A cysteine in a loop, with helical leucine, isoleucine and phenylalanine side chains elsewhere on the protein and an aspartate right next to it, marked the site on SarZ, an HTH-type transcriptional regulator from unclassified Actinomycetota. Our binder was a helical miniprotein of 63 residues. Every structure and outcome here came from computation, and none was checked at the bench.

The target sequence, possibly a single domain, was: MLRIPNIRFLNYINTESKFNIMETNKGIKMVLDILKTLFELKNSLIGQTSKQVHKHNINRSEFITLISICDNEKKSMTELCSDVDLKLGSLTTLIDNLVKKGYAKREFDKKDRRKVLVGLTIKGKNFIKIISKSFEDNSLRKIEKLSVRENKDFFEAINILKKMTEKLKGKD

The starting binder was: MSSDLSDDEVAELILRLIKSGQFLSYVLSADEERLEKIAKRLGFKNAKELRKYVRNFFKFMFS

The two are predicted to dock like this:
Amino acid sequence: MLRIPNIRFLNYINTESKFNIMETNKGIKMVLDILKTLFELKNSLIGQTSKQVHKHNINRSEFITLISICDNEKKSMTELCSDVDLKLGSLTTLIDNLVKKGYAKREFDKKDRRKVLVGLTIKGKNFIKIISKSFEDNSLRKIEKLSVRENKDFFEAINILKKMTEKLKGKD
Amino acid sequence: MSSDLSDDEVAELILRLIKSGQFLSYVLSADEERLEKIAKRLGFKNAKELRKYVRNFFKFMFS
């Protein structure tokens, strides 16, 4: 199970480094700066998208569940458990809530009537479209503020980061 | 369903979806046959890998 620190935790670490600076080295500071920069870049590109999710009264676990349902075919509860890495009981509660809110629906499998399939309602599909559009519009707006040269430098920097990431993964 | 889109038609579809803000939702919902051509053009192994990439991106959005 992967956990990513929130911004409050990262700010705390940076503050403690200031108070204990006697033995801080360039390597430790570089790692902290990398993580902070990547976190800030992510939040900048995401923009108000999480606020839009909250406006629809959808929490994080419910949103992840909706994204995992969102495809051309309905999914069984077993497939969804695997996709979201949740126990069946926890997933059942999330699906119940999404059904009550009108975002998801349960159906019987045409080929095996004992299997329950989960799909999106029209409201659920529209919600995913709204959230996707919010992110894409925000990201395009921010990229459009960069000059042609700045965009070129930004994409080159991303390419370098991708190469370094692959190098670091291979040294495990 | 037959694969009747040319490379130029796939490029135009991608551009239209991006301009309308519907690219990510299309990747999540489109049938695999149509998505295969988009995935290959974007450098993904197959439609399933592109869809998984976008799904993981949305999961990352709330991390």

At the outset, the binder's second helix lay against target Cys70, Phe135 and Glu136, while its fourth ran from target Asp71 past Ile67 and Phe63 to Lys42. Each mutant was compared with the working design, the best binder up to that point.

When p.Asp31Pro and p.Arg55Lys were introduced into the starting binder, predicted binding improved. In the fourth helix, Arg55 had rested on target Ile67 and Ser68. The lysine kept Ile67, hydrogen-bonded to the Ser68 backbone and formed a salt bridge with target Asp71, though it too sat near the like charge of target Lys75. Binder loop position 31 only grazed target Asn72 either way. The new polar bonds were the likelier cause, but the edits were not separated. Both were carried forward.

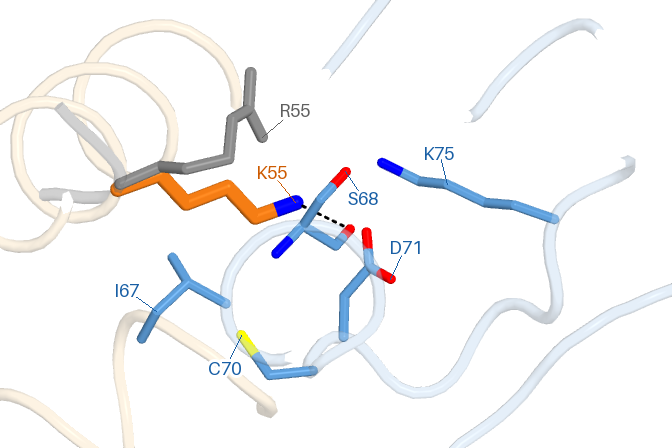
Here is p.Arg55Lys with target Ile67, Ser68, Cys70, Asp71 and Lys75, the old side chain in gray, the new in orange and target residues in blue. Dashes in these pictures mark polar contacts in a single prediction; the description keeps to bonds found in a majority of the models.

Computationally, the binder carrying p.Leu17Ser and p.Lys59Leu compared unfavorably with the working design. Position 17, in the first helix, hardly reached target Glu136 before or after. Lys59, in the fourth, had lain on target Ile64 and hydrogen-bonded to the backbone of target Asp83. Leucine kept the packing but had no amine to donate that bond, a plausible cost despite a new backbone bond between binder Gly21 and target Lys133.

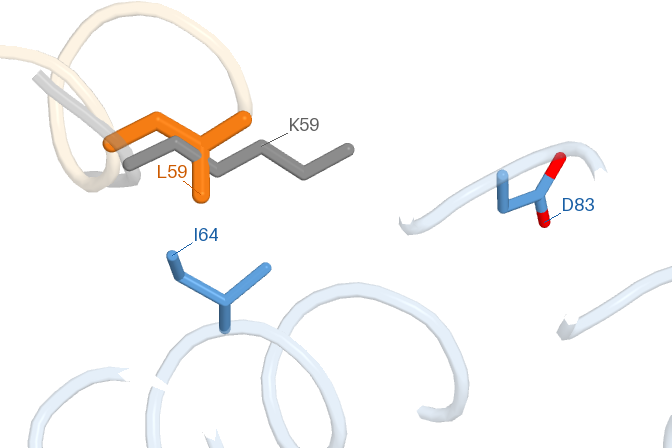
The edit p.Lys59Leu appears with target Ile64 and Asp83.

For p.Leu28Met with p.Lys59Val, the computation gave weaker binding. Leu28, in the second helix, had touched target Cys70 and shared a backbone hydrogen bond with Asp71, whereas methionine lay on target Ile67 instead. Valine kept target Ile64 but lost the bond to Asp83. Binder Lys55 also lost its salt bridge and hydrogen bond, so the damage may have spread beyond the edited positions.

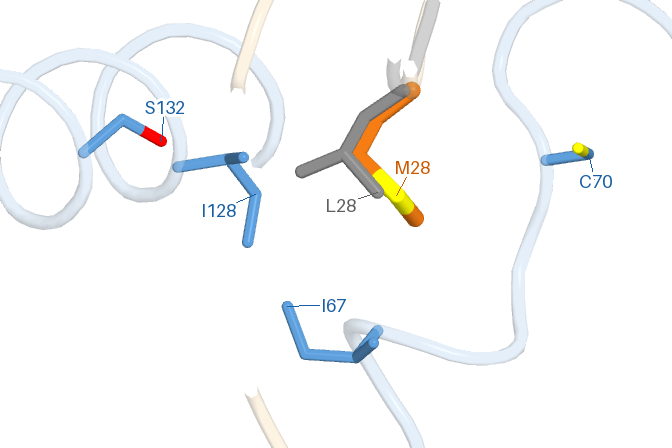
This view places p.Leu28Met among target Ile67, Cys70, Ile128 and Ser132.

So here was the deal with p.Leu28Lys plus p.Phe57Tyr: the mutant was predicted to bind far worse. No reliable complex emerged, leaving only the old contacts to reason from. Binder Leu28 had met target Cys70, and Phe57 had met target Phe135. Putting a charge or a hydroxyl against such nonpolar partners can be costly, and either edit could have been responsible.

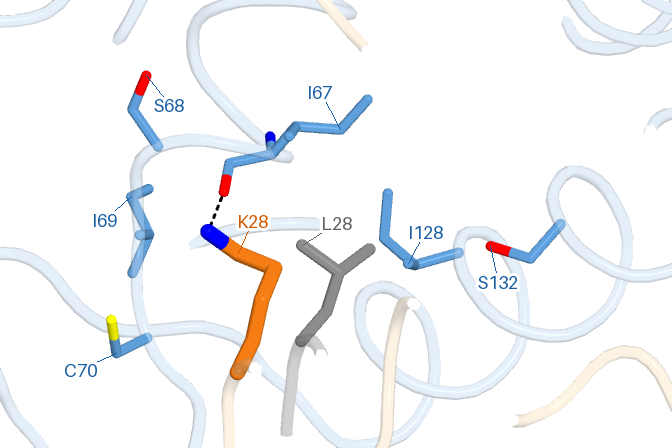
The edit p.Leu28Lys is drawn with target Ile67, Ser68, Ile69, Cys70, Ile128 and Ser132.

When p.Ser29His and p.Lys55Met went into the working design, modelled binding weakened. In the second helix, histidine preserved the serine's backbone bond to target Asn72 and added contact with target Asp71 and Ile128. Methionine lay on target Ile67 and Ser68 but gave up the lysine's salt bridge and hydrogen bond. Binder Leu28 also left Cys70, and Arg51 left Asp71. Those losses probably outweighed the added packing.

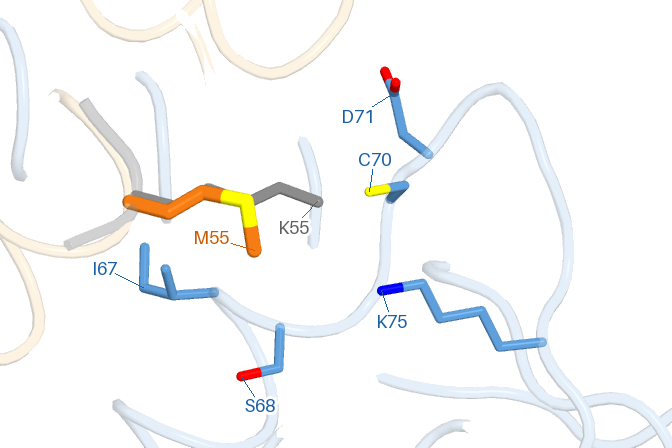
Target Ile67, Ser68, Cys70, Asp71 and Lys75 accompany p.Lys55Met.

In the calculations, the mutant with p.Leu24Tyr and p.Phe58Ile compared very unfavorably with the working design. Tyrosine, in the second helix, reproduced the leucine's contacts with target Phe135 and Glu136. In the fourth helix, isoleucine kept target Phe63 and Ile67 but no longer reached Ser132, and binder Phe62 slipped off target Ser50. Such modest changes did not explain so large a drop.

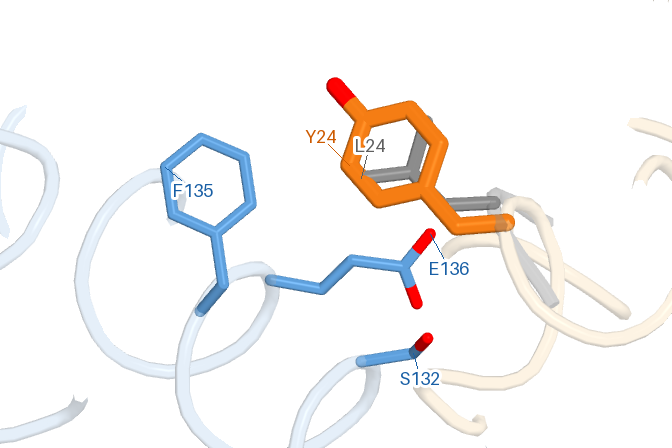
Here p.Leu24Tyr is shown with target Ser132, Phe135 and Glu136.

The computed result for p.Ser25Met with p.Phe62Gly was much weaker binding. Methionine, in the second helix, added target Ile128 to the serine's contact with Lys129. Near the binder's end, Phe62 had covered target Thr49, Ser50, Val53 and Phe63, and glycine offered only a backbone bond to target Arg60. Stripping the side chain from that largely nonpolar patch was the probable cause.

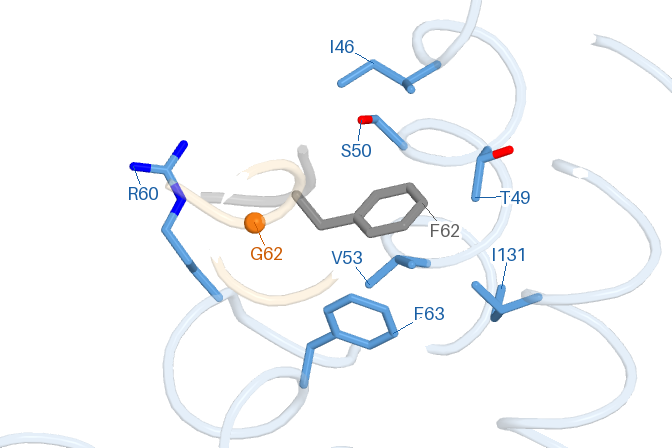
The edit p.Phe62Gly appears with target Ile46, Thr49, Ser50, Val53, Arg60, Phe63 and Ile131.

The story with p.Phe57Met and p.Met61Trp was that predicted binding stayed about the same. Both sat in the fourth helix. Methionine took over the ring's contact with target Phe135, while tryptophan kept target Ile46 and added Leu45 and Phe135. This surface seemed to accept different hydrophobic shapes without rewarding extra bulk, and the working design stayed as it was.

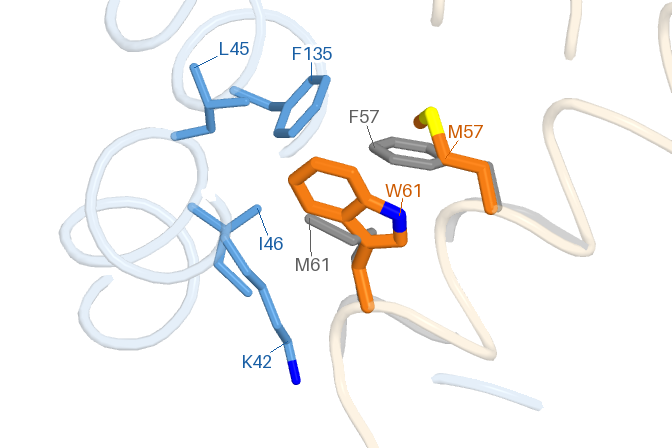
The edits p.Met61Trp and p.Phe57Met are drawn with target Lys42, Leu45, Ile46 and Phe135.

When p.Ile18Lys and p.Met61Trp were introduced, predicted binding was essentially unchanged. Ile18, in the first helix, had only skimmed target Glu136 and Leu140, and lysine merely brushed Glu136, forming no salt bridge. Tryptophan again held target Ile46, this time along with Lys42. Its shifting partners suggested that the large ring had no snug pocket. Neither edit was kept.

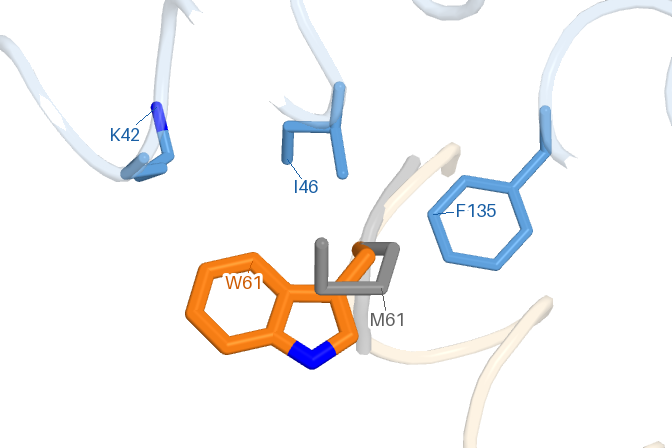
This close-up shows p.Met61Trp with target Lys42, Ile46 and Phe135.

Computationally, the binder carrying p.Arg51Glu and p.Lys55Trp fell far below the working design, and it could not be placed on the target with any confidence. Both original side chains, in the fourth helix, had met target Asp71. Glutamate would bring a like charge toward that aspartate, and tryptophan would remove the salt bridge, so either or both may have undone the fit.

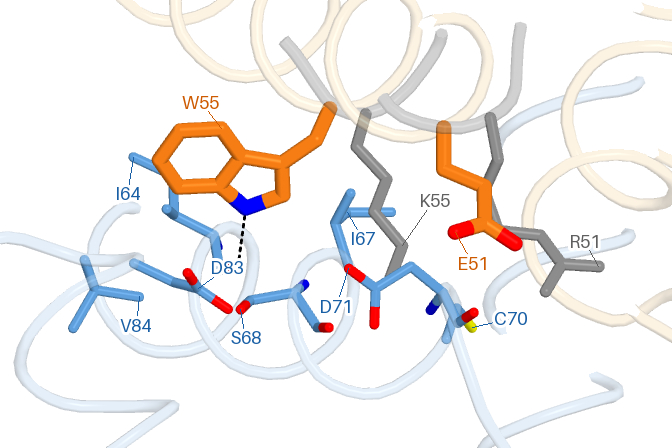
The edits p.Lys55Trp and p.Arg51Glu appear with target Ile64, Ile67, Ser68, Cys70, Asp71, Asp83 and Val84.

For p.Ser25Gly with p.Phe62Ile, the computation gave tighter binding. Glycine gave up the serine's contact with target Lys129 and just grazed Ser132. Isoleucine lost target Thr49, kept Ser50, Val53 and Phe63, and added Arg60 and Ile64, while binder Phe58 now reached target Phe135. A compact, branched side chain may have seated the fourth helix better, or glycine may have let the second settle closer. The pair entered the working design together.

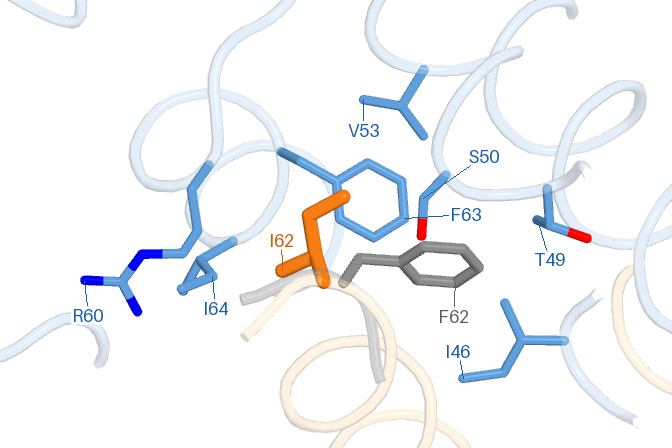
Here p.Phe62Ile is shown among target Ile46, Thr49, Ser50, Val53, Arg60, Phe63 and Ile64.

As for p.Lys59His, the mutant was expected to bind worse. In the updated working design, Lys59 lay along target Ile64 and Ile67 and hydrogen-bonded to Ser68. Histidine retained only Ile64, and binder Phe58 lost target Phe135. Coming alone, this edit supported what leucine and valine had suggested: the position seemed to need a long chain ending in a hydrogen-bond donor.

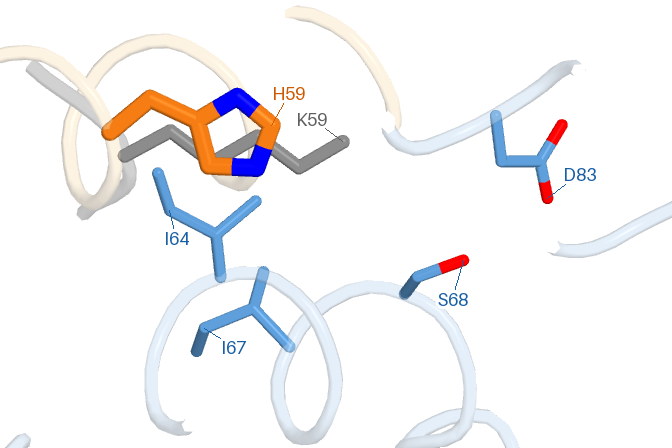
Target Ile64, Ile67, Ser68 and Asp83 accompany p.Lys59His.

When p.Phe60Leu was introduced, modelled binding hardly moved. The phenylalanine, late in the fourth helix, had leaned on target Lys42, which leucine scarcely reached. A ring against a flexible lysine apparently contributed little, and the edit was not adopted.

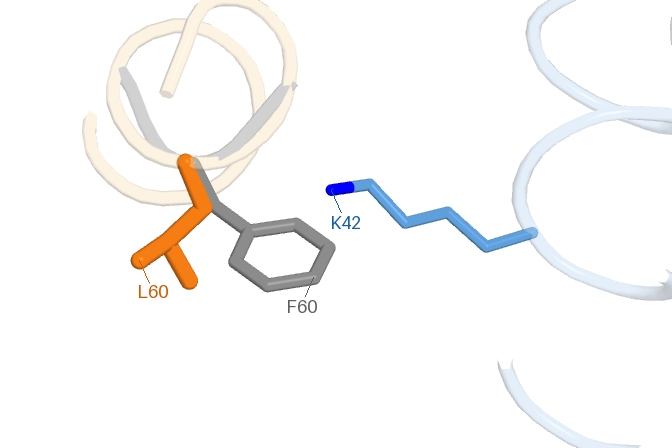
The edit p.Phe60Leu is drawn with target Lys42.

In the calculations, the binder carrying p.Ser29Leu compared favorably with the working design. Position 29 traded its backbone bond to target Asn72 for packing against Cys70, Lys125, Ile128 and Lys129. Lysine stems are nonpolar, so these residues plausibly formed a greasy niche that serine was too small to fill. Binder Leu28 also gained target Ile128, and the backbones of Gly25 and Ile62 bonded to target Ser132 and Arg60, respectively. This single edit was carried forward.

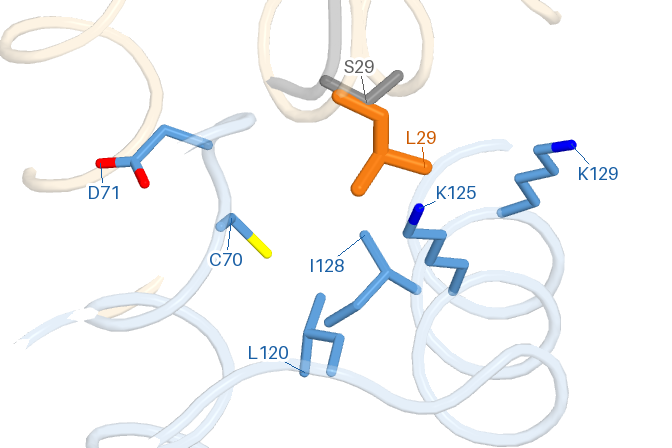
This view places p.Ser29Leu with target Cys70, Asp71, Leu120, Lys125, Ile128 and Lys129.

The computed result for p.Gln22Arg with p.Phe58Met was unaltered binding. In the second helix, glutamine had barely met target Glu136, and arginine bonded to it through the backbone, with no salt bridge. Methionine kept target Ile67 and Ser132 but lost Phe63 and Phe135, while binder Ile62 lost Ile64 and its bond to Arg60. Gains and losses may have cancelled, or each may have been minor. Neither edit was retained.

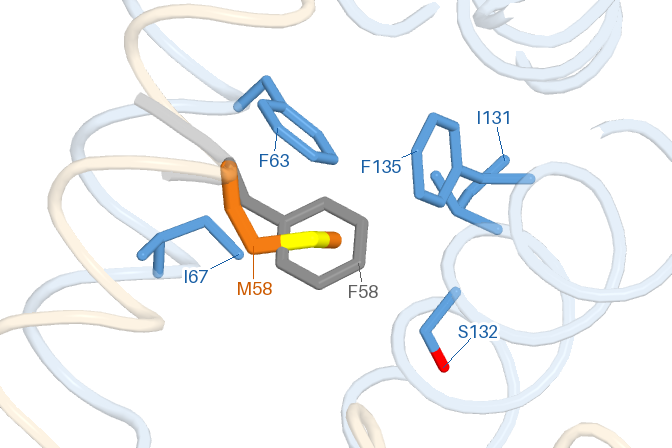
The edit p.Phe58Met appears with target Phe63, Ile67, Ile131, Ser132 and Phe135.

And here was the deal with p.Phe58Met alone: predicted binding was again about the same. Methionine once more held target Ile67 and Ser132 without the aromatic partners, as binder Ile62 left target Ile64 and Ile18 gained target Leu140. The ring therefore looked dispensable, provided a long hydrophobic side chain replaced it. The working design kept its phenylalanine.

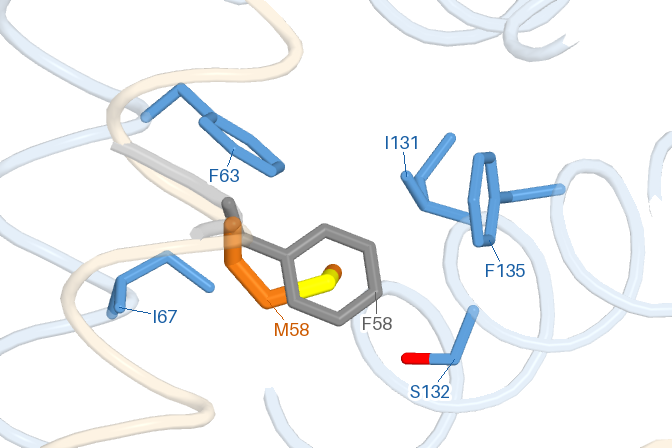
Here p.Phe58Met is shown with target Phe63, Ile67, Ile131, Ser132 and Phe135.

The best design overall combined p.Ser25Gly, p.Ser29Leu, p.Asp31Pro, p.Arg55Lys and p.Phe62Ile. It had a confidently modelled interface and was predicted to bind far better than the start.

Its sequence was: MSSDLSDDEVAELILRLIKSGQFLGYVLLAPEERLEKIAKRLGFKNAKELRKYVKNFFKFMIS

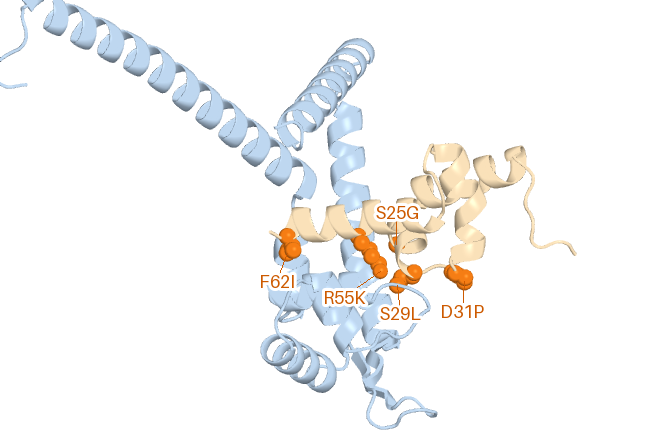
The whole final complex shows the target in pale blue and the binder in pale orange, with side chains that differ from the start as orange spheres.

So what did this target want? The predictions favored hydrophobic side chains from both contacting helices. In the binder's second helix, that meant leucines at 28 and 29 around target Cys70 and Ile128, with Leu24 on Phe135 and Gly25 beside Ser132. In the fourth, it meant phenylalanine or methionine at 58 over target Ile67, isoleucine at 62 against Val53 and Phe63, and hydrophobic residues of more forgiving shape at 57 and 61.

They also favored polar anchors on that helix, with Lys55 and Arg51 toward target Asp71 and Lys59 reaching Ser68. They argued against replacing either lysine with a hydrophobic residue, or Lys59 with histidine. With less certainty, since these edits came in pairs, they disfavored a charge at binder position 28, an acid at 51, glycine at 62, and tyrosine at 24 combined with isoleucine at 58.